# Designing a minibinder against the toxin RelE

The target is the bacterial addiction module toxin RelE.

Target sequence: MSPRLFKTKRFSMQVGKAWIDDDELREAFTEMLNGQGDNLGGGVWKKRLNANRHRSIVLAKGGHYWIYQFLYAKKDQSNISPRQLADLRKLAKTYGGLTEMEIQRLLDMKEFVEIPHE

Starting binder sequence: DKKDRREFEKQFYYYLAGDLAAVFRLFGNKNPKKFEKLLERAMKFFPEDSEEYKELKRARDEVRERRRRRQ

This is the structural model for those sequences.
């Protein structure tokens, strides 16, 4: 079963402001599927974007859904704290347990935006 | 710098709480105790008179209310 790629409503606003398009998000996703990126465990990834000027947090617990969740500039923060990581893992677990129907409801309500890929 | 770290933490928790709130509103209490504690942690980063604090508090109070009804 092919993994599915999404960005949250809030992440979509962030990348719009940073002029980061879906082609870059798709390329970064492919790189993460090949093990390229910082796998923080518990379904949490940190991935460089925008010629290394930004970092993204991507949630992929269970490997079925990959969700771009948070974008930040490298200059603002280089490390996620242990507490922040624990909280991210809670969201990753929640997203990883969503059924296909629940995903569709998030799409219908525009809380998720799906990024088509191969 | 400590000011930049504080602003990063405010943005991080506000966005994280917002994403969890969306799940809660659509699907109910998938992790209500953990969500309530996260909302309380997020609230600590905002002045009590800020719009962000008020939004987080409304969400936290709603989670508490729904948990109370189910006891």
């Amino acid at each position: 079963m092919s993994p599915r790629l999404f960005k949250t409503k809030r992440f979509s606003m962030q990348v719009g402001k940073a002029w980061i398009d879906d082609d870059e998000l798709r390329e970064a996703f492919t790189e993460m599927l090949n093990g390229q990126g910082d796998n923080l465990g518990g379904g949490v990834w940190k991935k460089r974007l925008n010629a290394n000027r930004h970092r993204s947090i991507v949630l992929a617990k269970g490997g079925h859904y990959w969700i771009y969740q948070f974008l930040y500039a490298k200059k603002d923060q280089s490390n996620i704290s242990p507490r922040q990581l624990a909280d991210l893992r809670k969201l990753a677990k929640t997203y990883g347990g969503l059924t296909e129907m629940e995903i569709q409801r998030l799409l219908d309500m525009k809380e998720f935006v799906e990024i088509p890929h191969e | 710098d400590k000011k930049d770290r504080r602003e990063f933490e405010k943005q991080f928790y506000y966005y994280l709480a917002g994403d969890l709130a969306a799940v809660f509103r659509l699907f109910g209490n998938k992790n209500p105790k953990k969500f309530e504690k996260l909302l309380e942690r997020a609230m600590k980063f905002f002045p009590e008179d800020s719009e962000e604090y008020k939004e987080l508090k409304r969400a936290r109070d709603e989670v508490r209310e729904r948990r109370r009804r189910r006891q």

Nothing here is measured in a lab: every structure, and every verdict on a mutation, is a computer prediction.

## The middle of the binder's first helix

The first variant combines three binder mutations, R5F, L20M and A22R. R5 only grazes the target's Q77, L20 rests on target L91, and A22 on target E111. Predicted binding is weaker, so the starting design stays. F5 finds no stable partner, while M20 lies against target K90 and L91. R22 forms a salt bridge with E111 but also sits near the target's R10, where repulsion may offset that attraction.

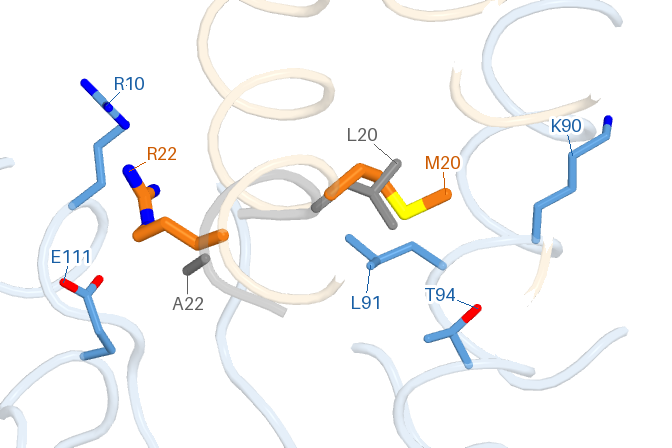
Binder mutations A22R and L20M near target R10, K90, L91 and E111, with old side chains in gray, new ones in orange and target residues in blue. These views use one predicted model apiece and draw its polar contacts as dashes; some don't hold up in repeat predictions, and the text doesn't count them.

Next come G18V and A59L. The backbone of G18 hydrogen-bonds to target R10, while A59, in the binder's third helix, has no lasting contact with the target. The result is a predicted gain, and this becomes the best design so far. V18 now packs against R10, and L59 still has no partner. Replacing glycine plausibly adds contact surface and steadies the helix, though an indirect contribution from L59 can't be excluded.

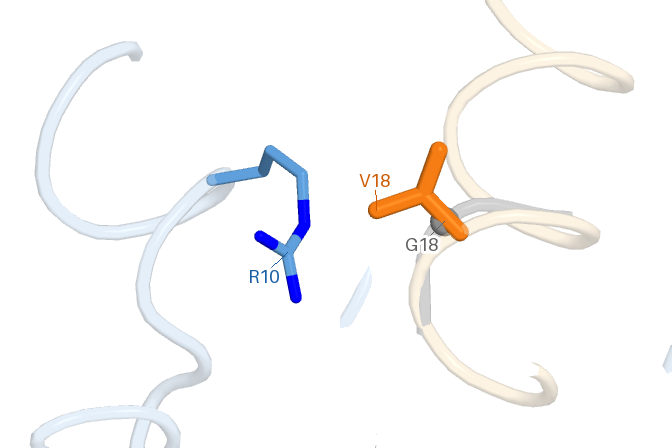
Binder mutation G18V beside target R10.

## Along the target's F70 and D87

D4E and F8V alter the start of the first helix. D4 sits near the target's similarly charged D76, and F8 lies against the target's aromatic F70 and Y72. Predicted binding is essentially unchanged, and neither mutation is kept. E4 touches D76 with the charges still alike. V8 loses Y72 but meets target F70, D76 and Q77, which suggests that this spot can manage without a ring.

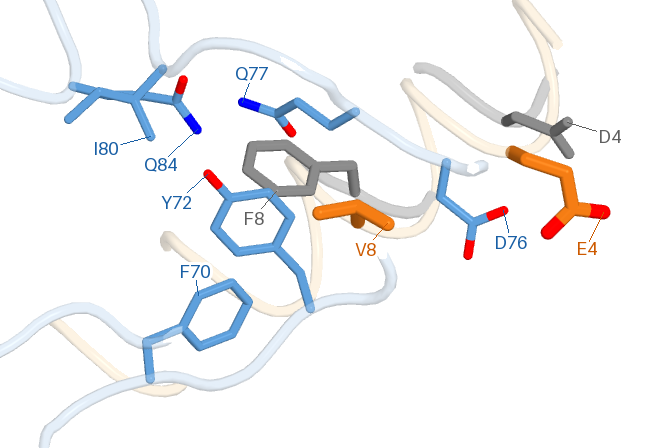
Binder mutations F8V and D4E with target F70, Y72, D76 and Q77.

Another variant makes L16D, A22K and R41W. L16 packs against target D87 and L91, A22 touches target E111, and R41, in the second helix, leans on target R83 and forms a salt bridge with D87. The predicted loss is large, and the complex is too uncertain for its contacts to be read. Putting an acid beside D87 while removing that residue's positive partner is a plausible cause, but the three mutations can't be separated.

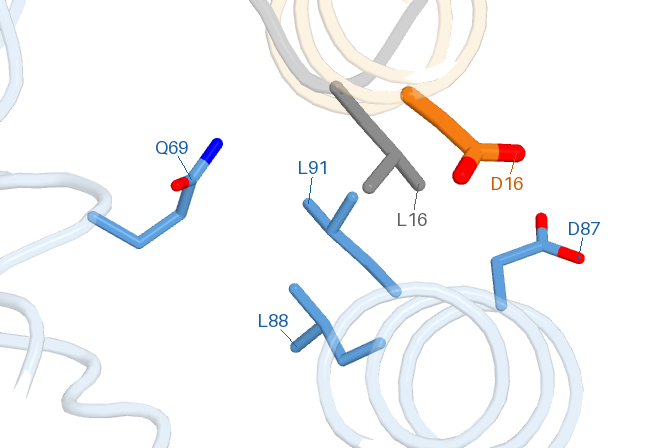
Binder mutation L16D with target Q69, D87, L88 and L91.

D1T, Y15D and L38R follow. D1 makes no consistent contact, Y15 spreads across target R10, Q14 and F70, and L38 rests on target D87. Predicted binding is reduced. D15 forms a salt bridge with R10, and R38 forms one with D87, though close to the target's positive K90. Meanwhile, the binder's D19 loses its own bridge to R10, and its Y13 lets go of D87. The new charge pairs may simply be displacing existing interactions.

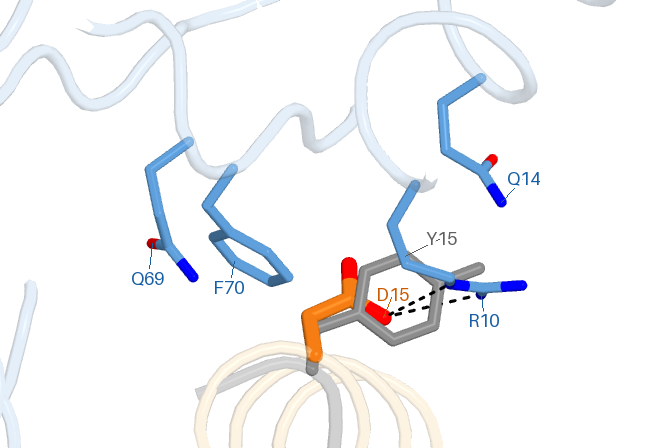
Binder mutation Y15D with target R10, Q14, Q69 and F70.

E9N, F12Y and L26M are tried together. E9 brushes target Q84, F12 nestles among target F70, Q84 and L88, and L26 lies on target L106 and M109. Predicted binding is much weaker. M26 keeps the same neighbors, and both N9 and Y12 hydrogen-bond to Q84, the tyrosine through that residue's backbone. However, the binder's Y13 comes away from Q84 and D87. Accommodating the extra hydroxyl at position 12 may disturb this patch.

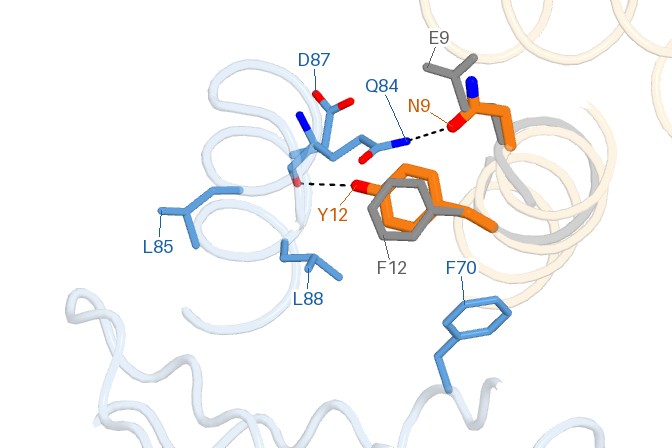
Binder mutations F12Y and E9N near target F70, Q84, D87 and L88.

Y13A and R41E change two residues on that same patch. Y13 touches target Q84 and hydrogen-bonds to target D87, while R41 contacts target R83 and pairs with D87. This gives a predicted loss. Neither A13 nor E41 holds on to the target, and the binder's L38 slips off D87 too. Reversing the charge might have been expected to attract R83, but no such pair appears, and losing the grip on D87 probably matters more.

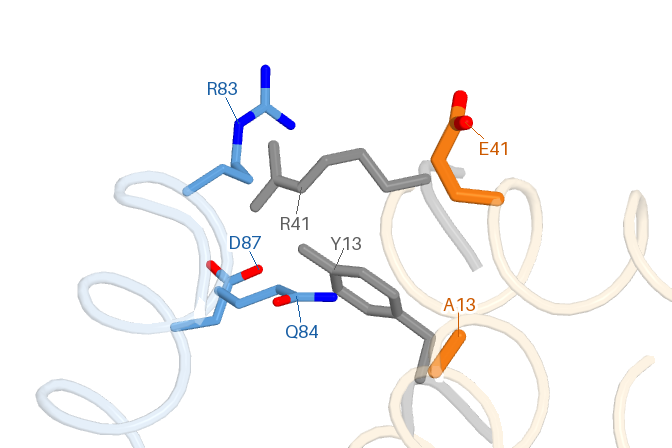
Binder mutations R41E and Y13A with target R83, Q84 and D87.

## Facing the target's R10 and L91

The next set is Y15N, L20T and A22V. In the best design so far, Y15 covers target R10, Q14 and F70, L20 contacts target L91 and T94, and A22 meets target E111. Predicted binding is stronger, and all three are carried forward. N15 keeps R10 and F70, T20 only skims L91, and V22 stays against E111. These contacts don't readily explain the gain, though they suggest that bulk is unnecessary at positions 15 and 20.

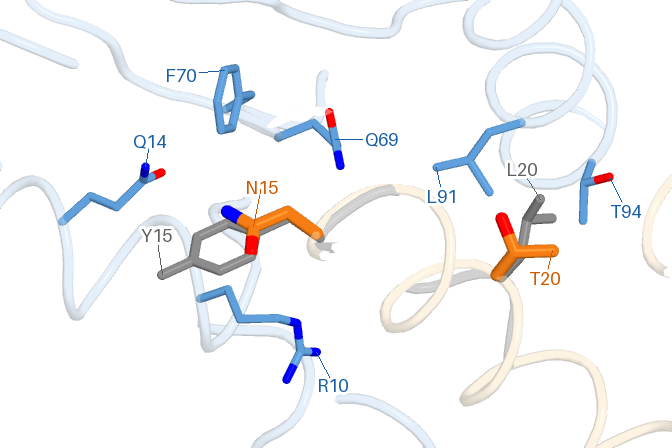
Binder mutations Y15N and L20T near target R10, Q14, F70, L91 and T94.

On that background come L16I and K30V. L16 sits against target D87 and L91, and K30, in the loop after the first helix, forms a salt bridge with target E102. Predicted binding is improved, making this the new best design so far. I16 trades L91 for target L88, and V30 lightly touches target T94. The binder's N15 gains a hydrogen bond to target R10, and its Y14 settles against the same arginine. A subtle reseating of the helix could be responsible, with either mutation behind it.

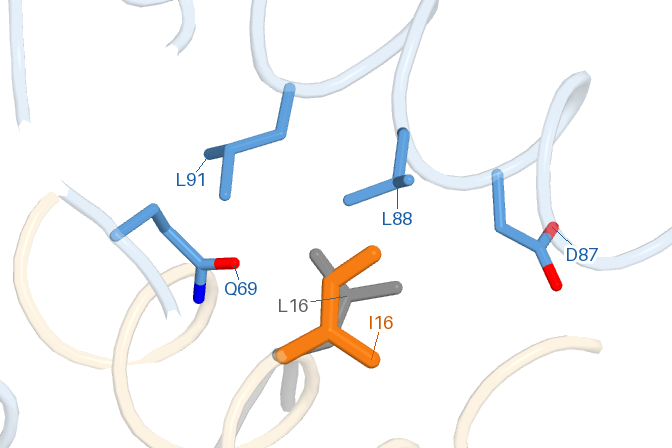
Binder mutation L16I with target Q69, D87, L88 and L91.

## Around the target's Q69 and L88

R5A, F12L and N15Y make up the following variant. R5 has no regular partner, and F12 contacts target F70, Q84 and L88. N15 touches F70 and hydrogen-bonds to target R10 and the backbone of target Q69. Predicted binding is weaker. L12 keeps its neighbors and adds target I57, while the restored Y15 covers R10, Q14 and F70 without the asparagine's hydrogen bonds. Losing those bonds, or the ring at position 12, may outweigh the added packing.

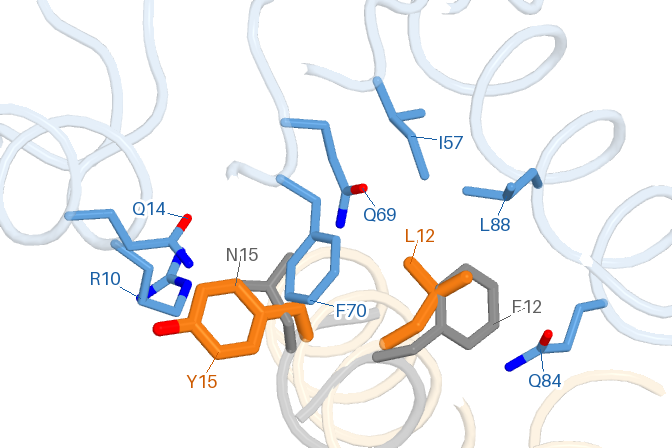
Binder mutations F12L and N15Y near target R10, Q14, I57, Q69, F70 and L88.

R5E is paired with I16L. R5 is not engaged with the target, and I16 packs against target D87 and L88. Predicted binding stays about level, so the best design so far is retained. E5 just reaches target S78, and L16 returns to D87 and L91. Either hydrophobic isomer seems acceptable here, which cautions against crediting isoleucine alone for the earlier gain.

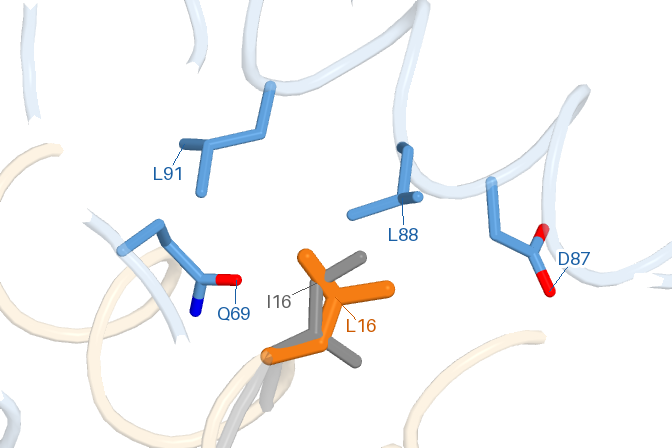
Binder mutation I16L with target Q69, D87, L88 and L91.

F8L and F12H replace two phenylalanines that share the target's F70. F8 also touches target Y72, D76 and I80, and F12 touches target Q84 and L88. The outcome is a predicted loss. L8 keeps much of its patch, exchanging I80 for target Q77. H12 hydrogen-bonds to target Q69 and Q84 but no longer reaches L88. Since valine was tolerated at position 8, the polar histidine is the likelier culprit.

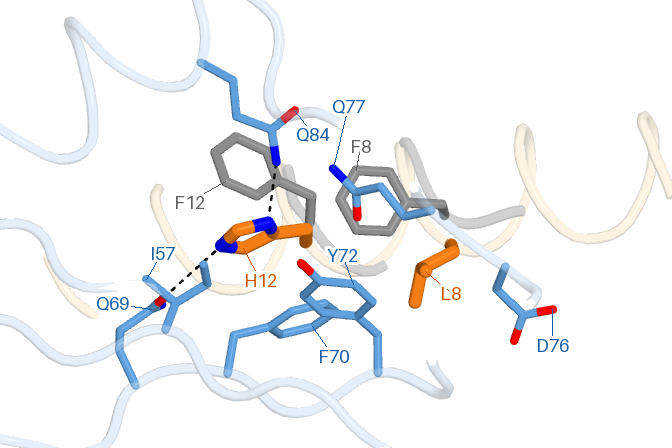
Binder mutations F8L and F12H near target Q69, F70, Y72, Q77 and Q84.

## The target's C-terminal region

V22K and N29E add charges to the binder. V22 rests on target E111, and N29, in the loop, glances off target T94 and L98. Predicted binding is reduced. K22 makes a salt bridge with E111, but E29 lands near the target's acidic E102, and the binder's V18 and N15 lose their contact and hydrogen bond, respectively, with target R10. Repulsion may contribute, and once again a positive residue at position 22 comes with no net benefit.

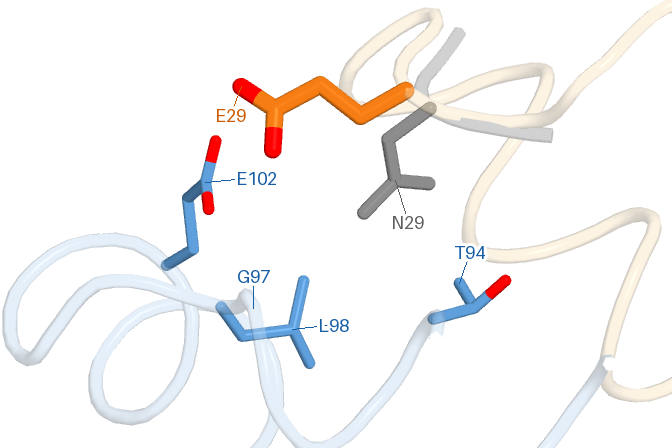
Binder mutation N29E with target T94, G97, L98 and E102.

F24Y, L26V and F27M cluster at the end of the first helix. F24 makes no persistent target contact, L26 touches target M109, and F27 lies among target L98, E102, R105 and L106. Predicted binding is far weaker. Y24 remains unengaged, and V26 spreads its contacts to E102, R105 and L106. M27 shifts toward target T94, giving up R105 and L106. A flexible methionine may fill this site less well than a broad, flat ring.

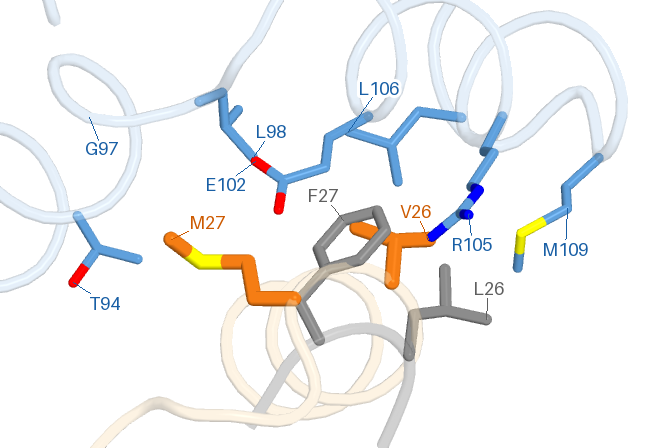
Binder mutations F27M and L26V near target T94, L98, E102, R105, L106 and M109.

Q11R, N15V and F27R span the helix. Q11 and N15 both touch target F70, with N15 also hydrogen-bonding to target R10 and Q69, and F27 occupies its site by target L98 and L106. Here predicted binding is weaker. R11 adds a hydrogen bond to the backbone of target L71, but V15 keeps only F70, and R27 hardly reaches target E102. Both the missing polar bonds at position 15 and the vacated hydrophobic site could account for it.

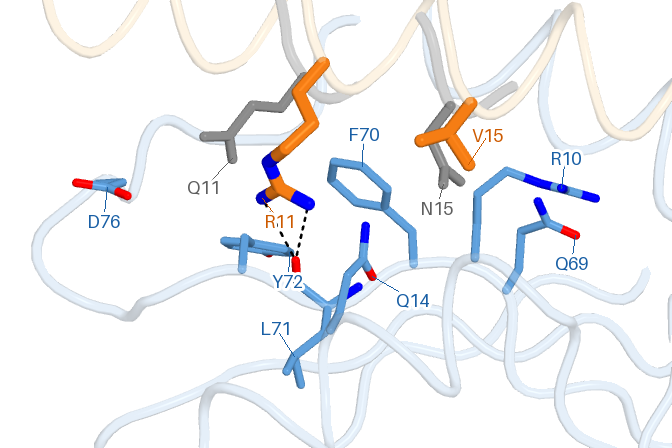
Binder mutations N15V and Q11R near target R10, Q69, F70 and L71.

Then come Q11K, F27Y and K34E. Q11 lies on target F70, F27 on target L98, E102, R105 and L106, and K34 on target K90. There is no clear change in predicted binding, and the variant is set aside. K11 stays on F70, and E34 forms a salt bridge with K90. Y27 loses L106 but keeps the other neighbors and hydrogen-bonds to the backbone of E102. Retaining an aromatic ring seems to preserve what this site needs.

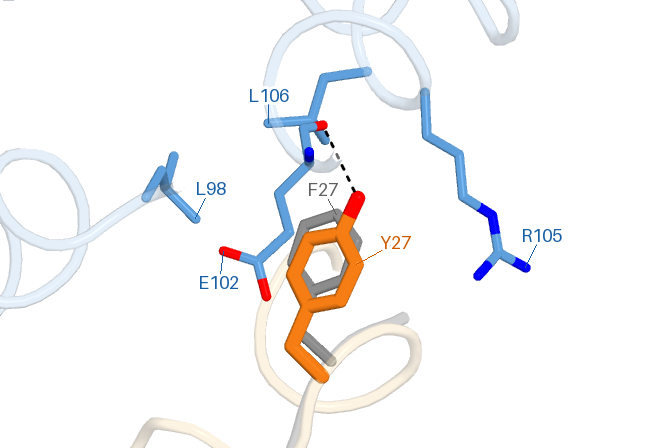
Binder mutation F27Y with target L98, E102, R105 and L106.

V22L is combined with F27M. V22 contacts target E111, and F27 reaches from target L98 and E102 across to R105 and L106. The predicted loss is large. L22 still touches E111, whereas M27 holds only L98 and E102. The bigger leucine may play a part, but two sharp drops with methionine in different company point toward position 27.

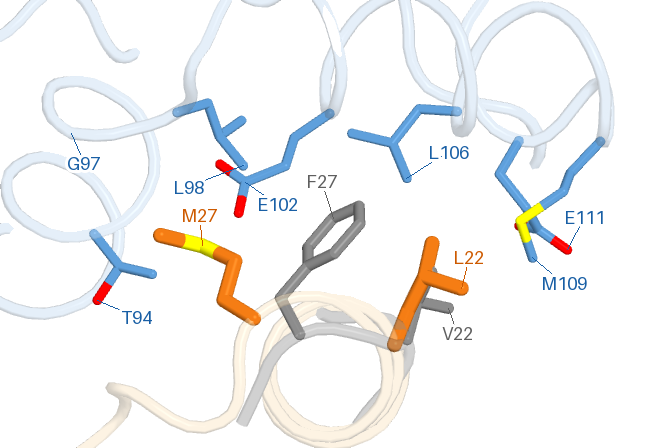
Binder mutations F27M and V22L near target L98, E102, L106 and E111.

F27E and V30A alter the junction of helix and loop. F27 packs against target L98, E102, R105 and L106, while V30 just brushes target T94. Predicted binding is greatly reduced. A30 keeps that faint contact, but E27 has no stable partner at all. An acid is probably a poor match for a site lined with leucines and another glutamate, even with R105 nearby.

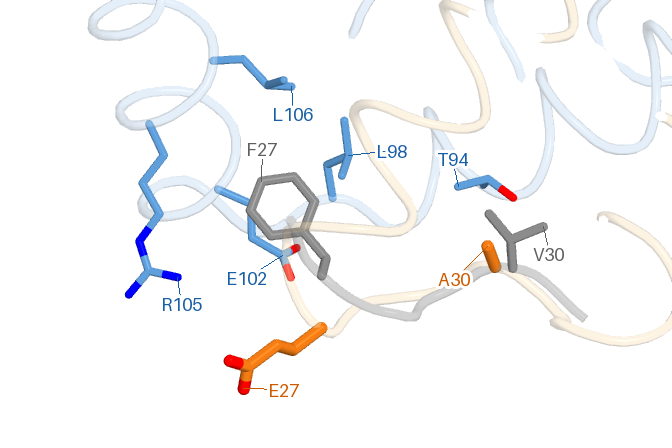
Binder mutations F27E and V30A with target T94, L98, E102, R105 and L106.

## What RelE wants from a binder

The best design overall carries Y15N, L16I, G18V, L20T, A22V, K30V and A59L. Its interface is modelled with confidence, and its predicted binding is much stronger than that of the starting design.

Final binder sequence: DKKDRREFEKQFYYNIAVDTAVVFRLFGNVNPKKFEKLLERAMKFFPEDSEEYKELKRLRDEVRERRRRRQ

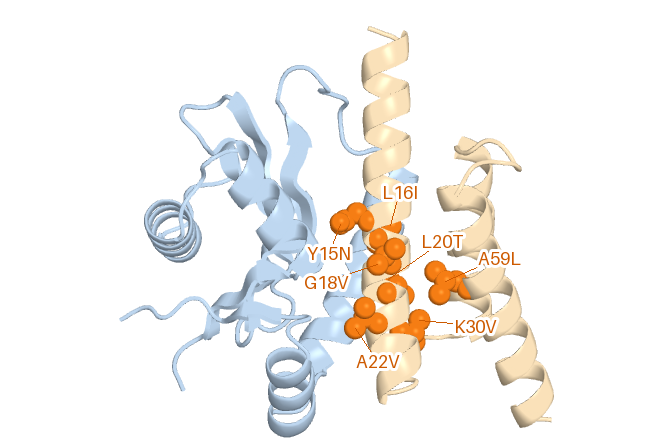
The final complex, with the target in pale blue, the binder in pale orange and the side chains that differ from the start as orange spheres.

The predictions favor a long first helix with two aromatic anchors, although mutations always came in groups and individual roles are inferred. Binder position 27 suits phenylalanine or tyrosine against target L98, E102 and R105. Position 12 suits phenylalanine among target F70, Q84 and L88, as every variant replacing it fares worse.

Between those anchors, the predictions favor a compact hydrogen-bonding asparagine at binder position 15, leucine or isoleucine at 16, and valine at 18 and 22, beside target R10 and E111. Binder Y13 and R41 appear worth keeping by target Q84 and D87. Binder D19, V23 and L26 also line the interface, against target Q69, Y95 and M109 respectively, while positions 4, 5, 8, 11 and 34 look more forgiving.

The predictions argue against methionine or a charge at binder position 27, acids close to target D87 or E102, and long positive side chains at binder position 22. Above all, they discourage adding a salt bridge or hydrogen bond at the expense of the packing and polar contacts already in place.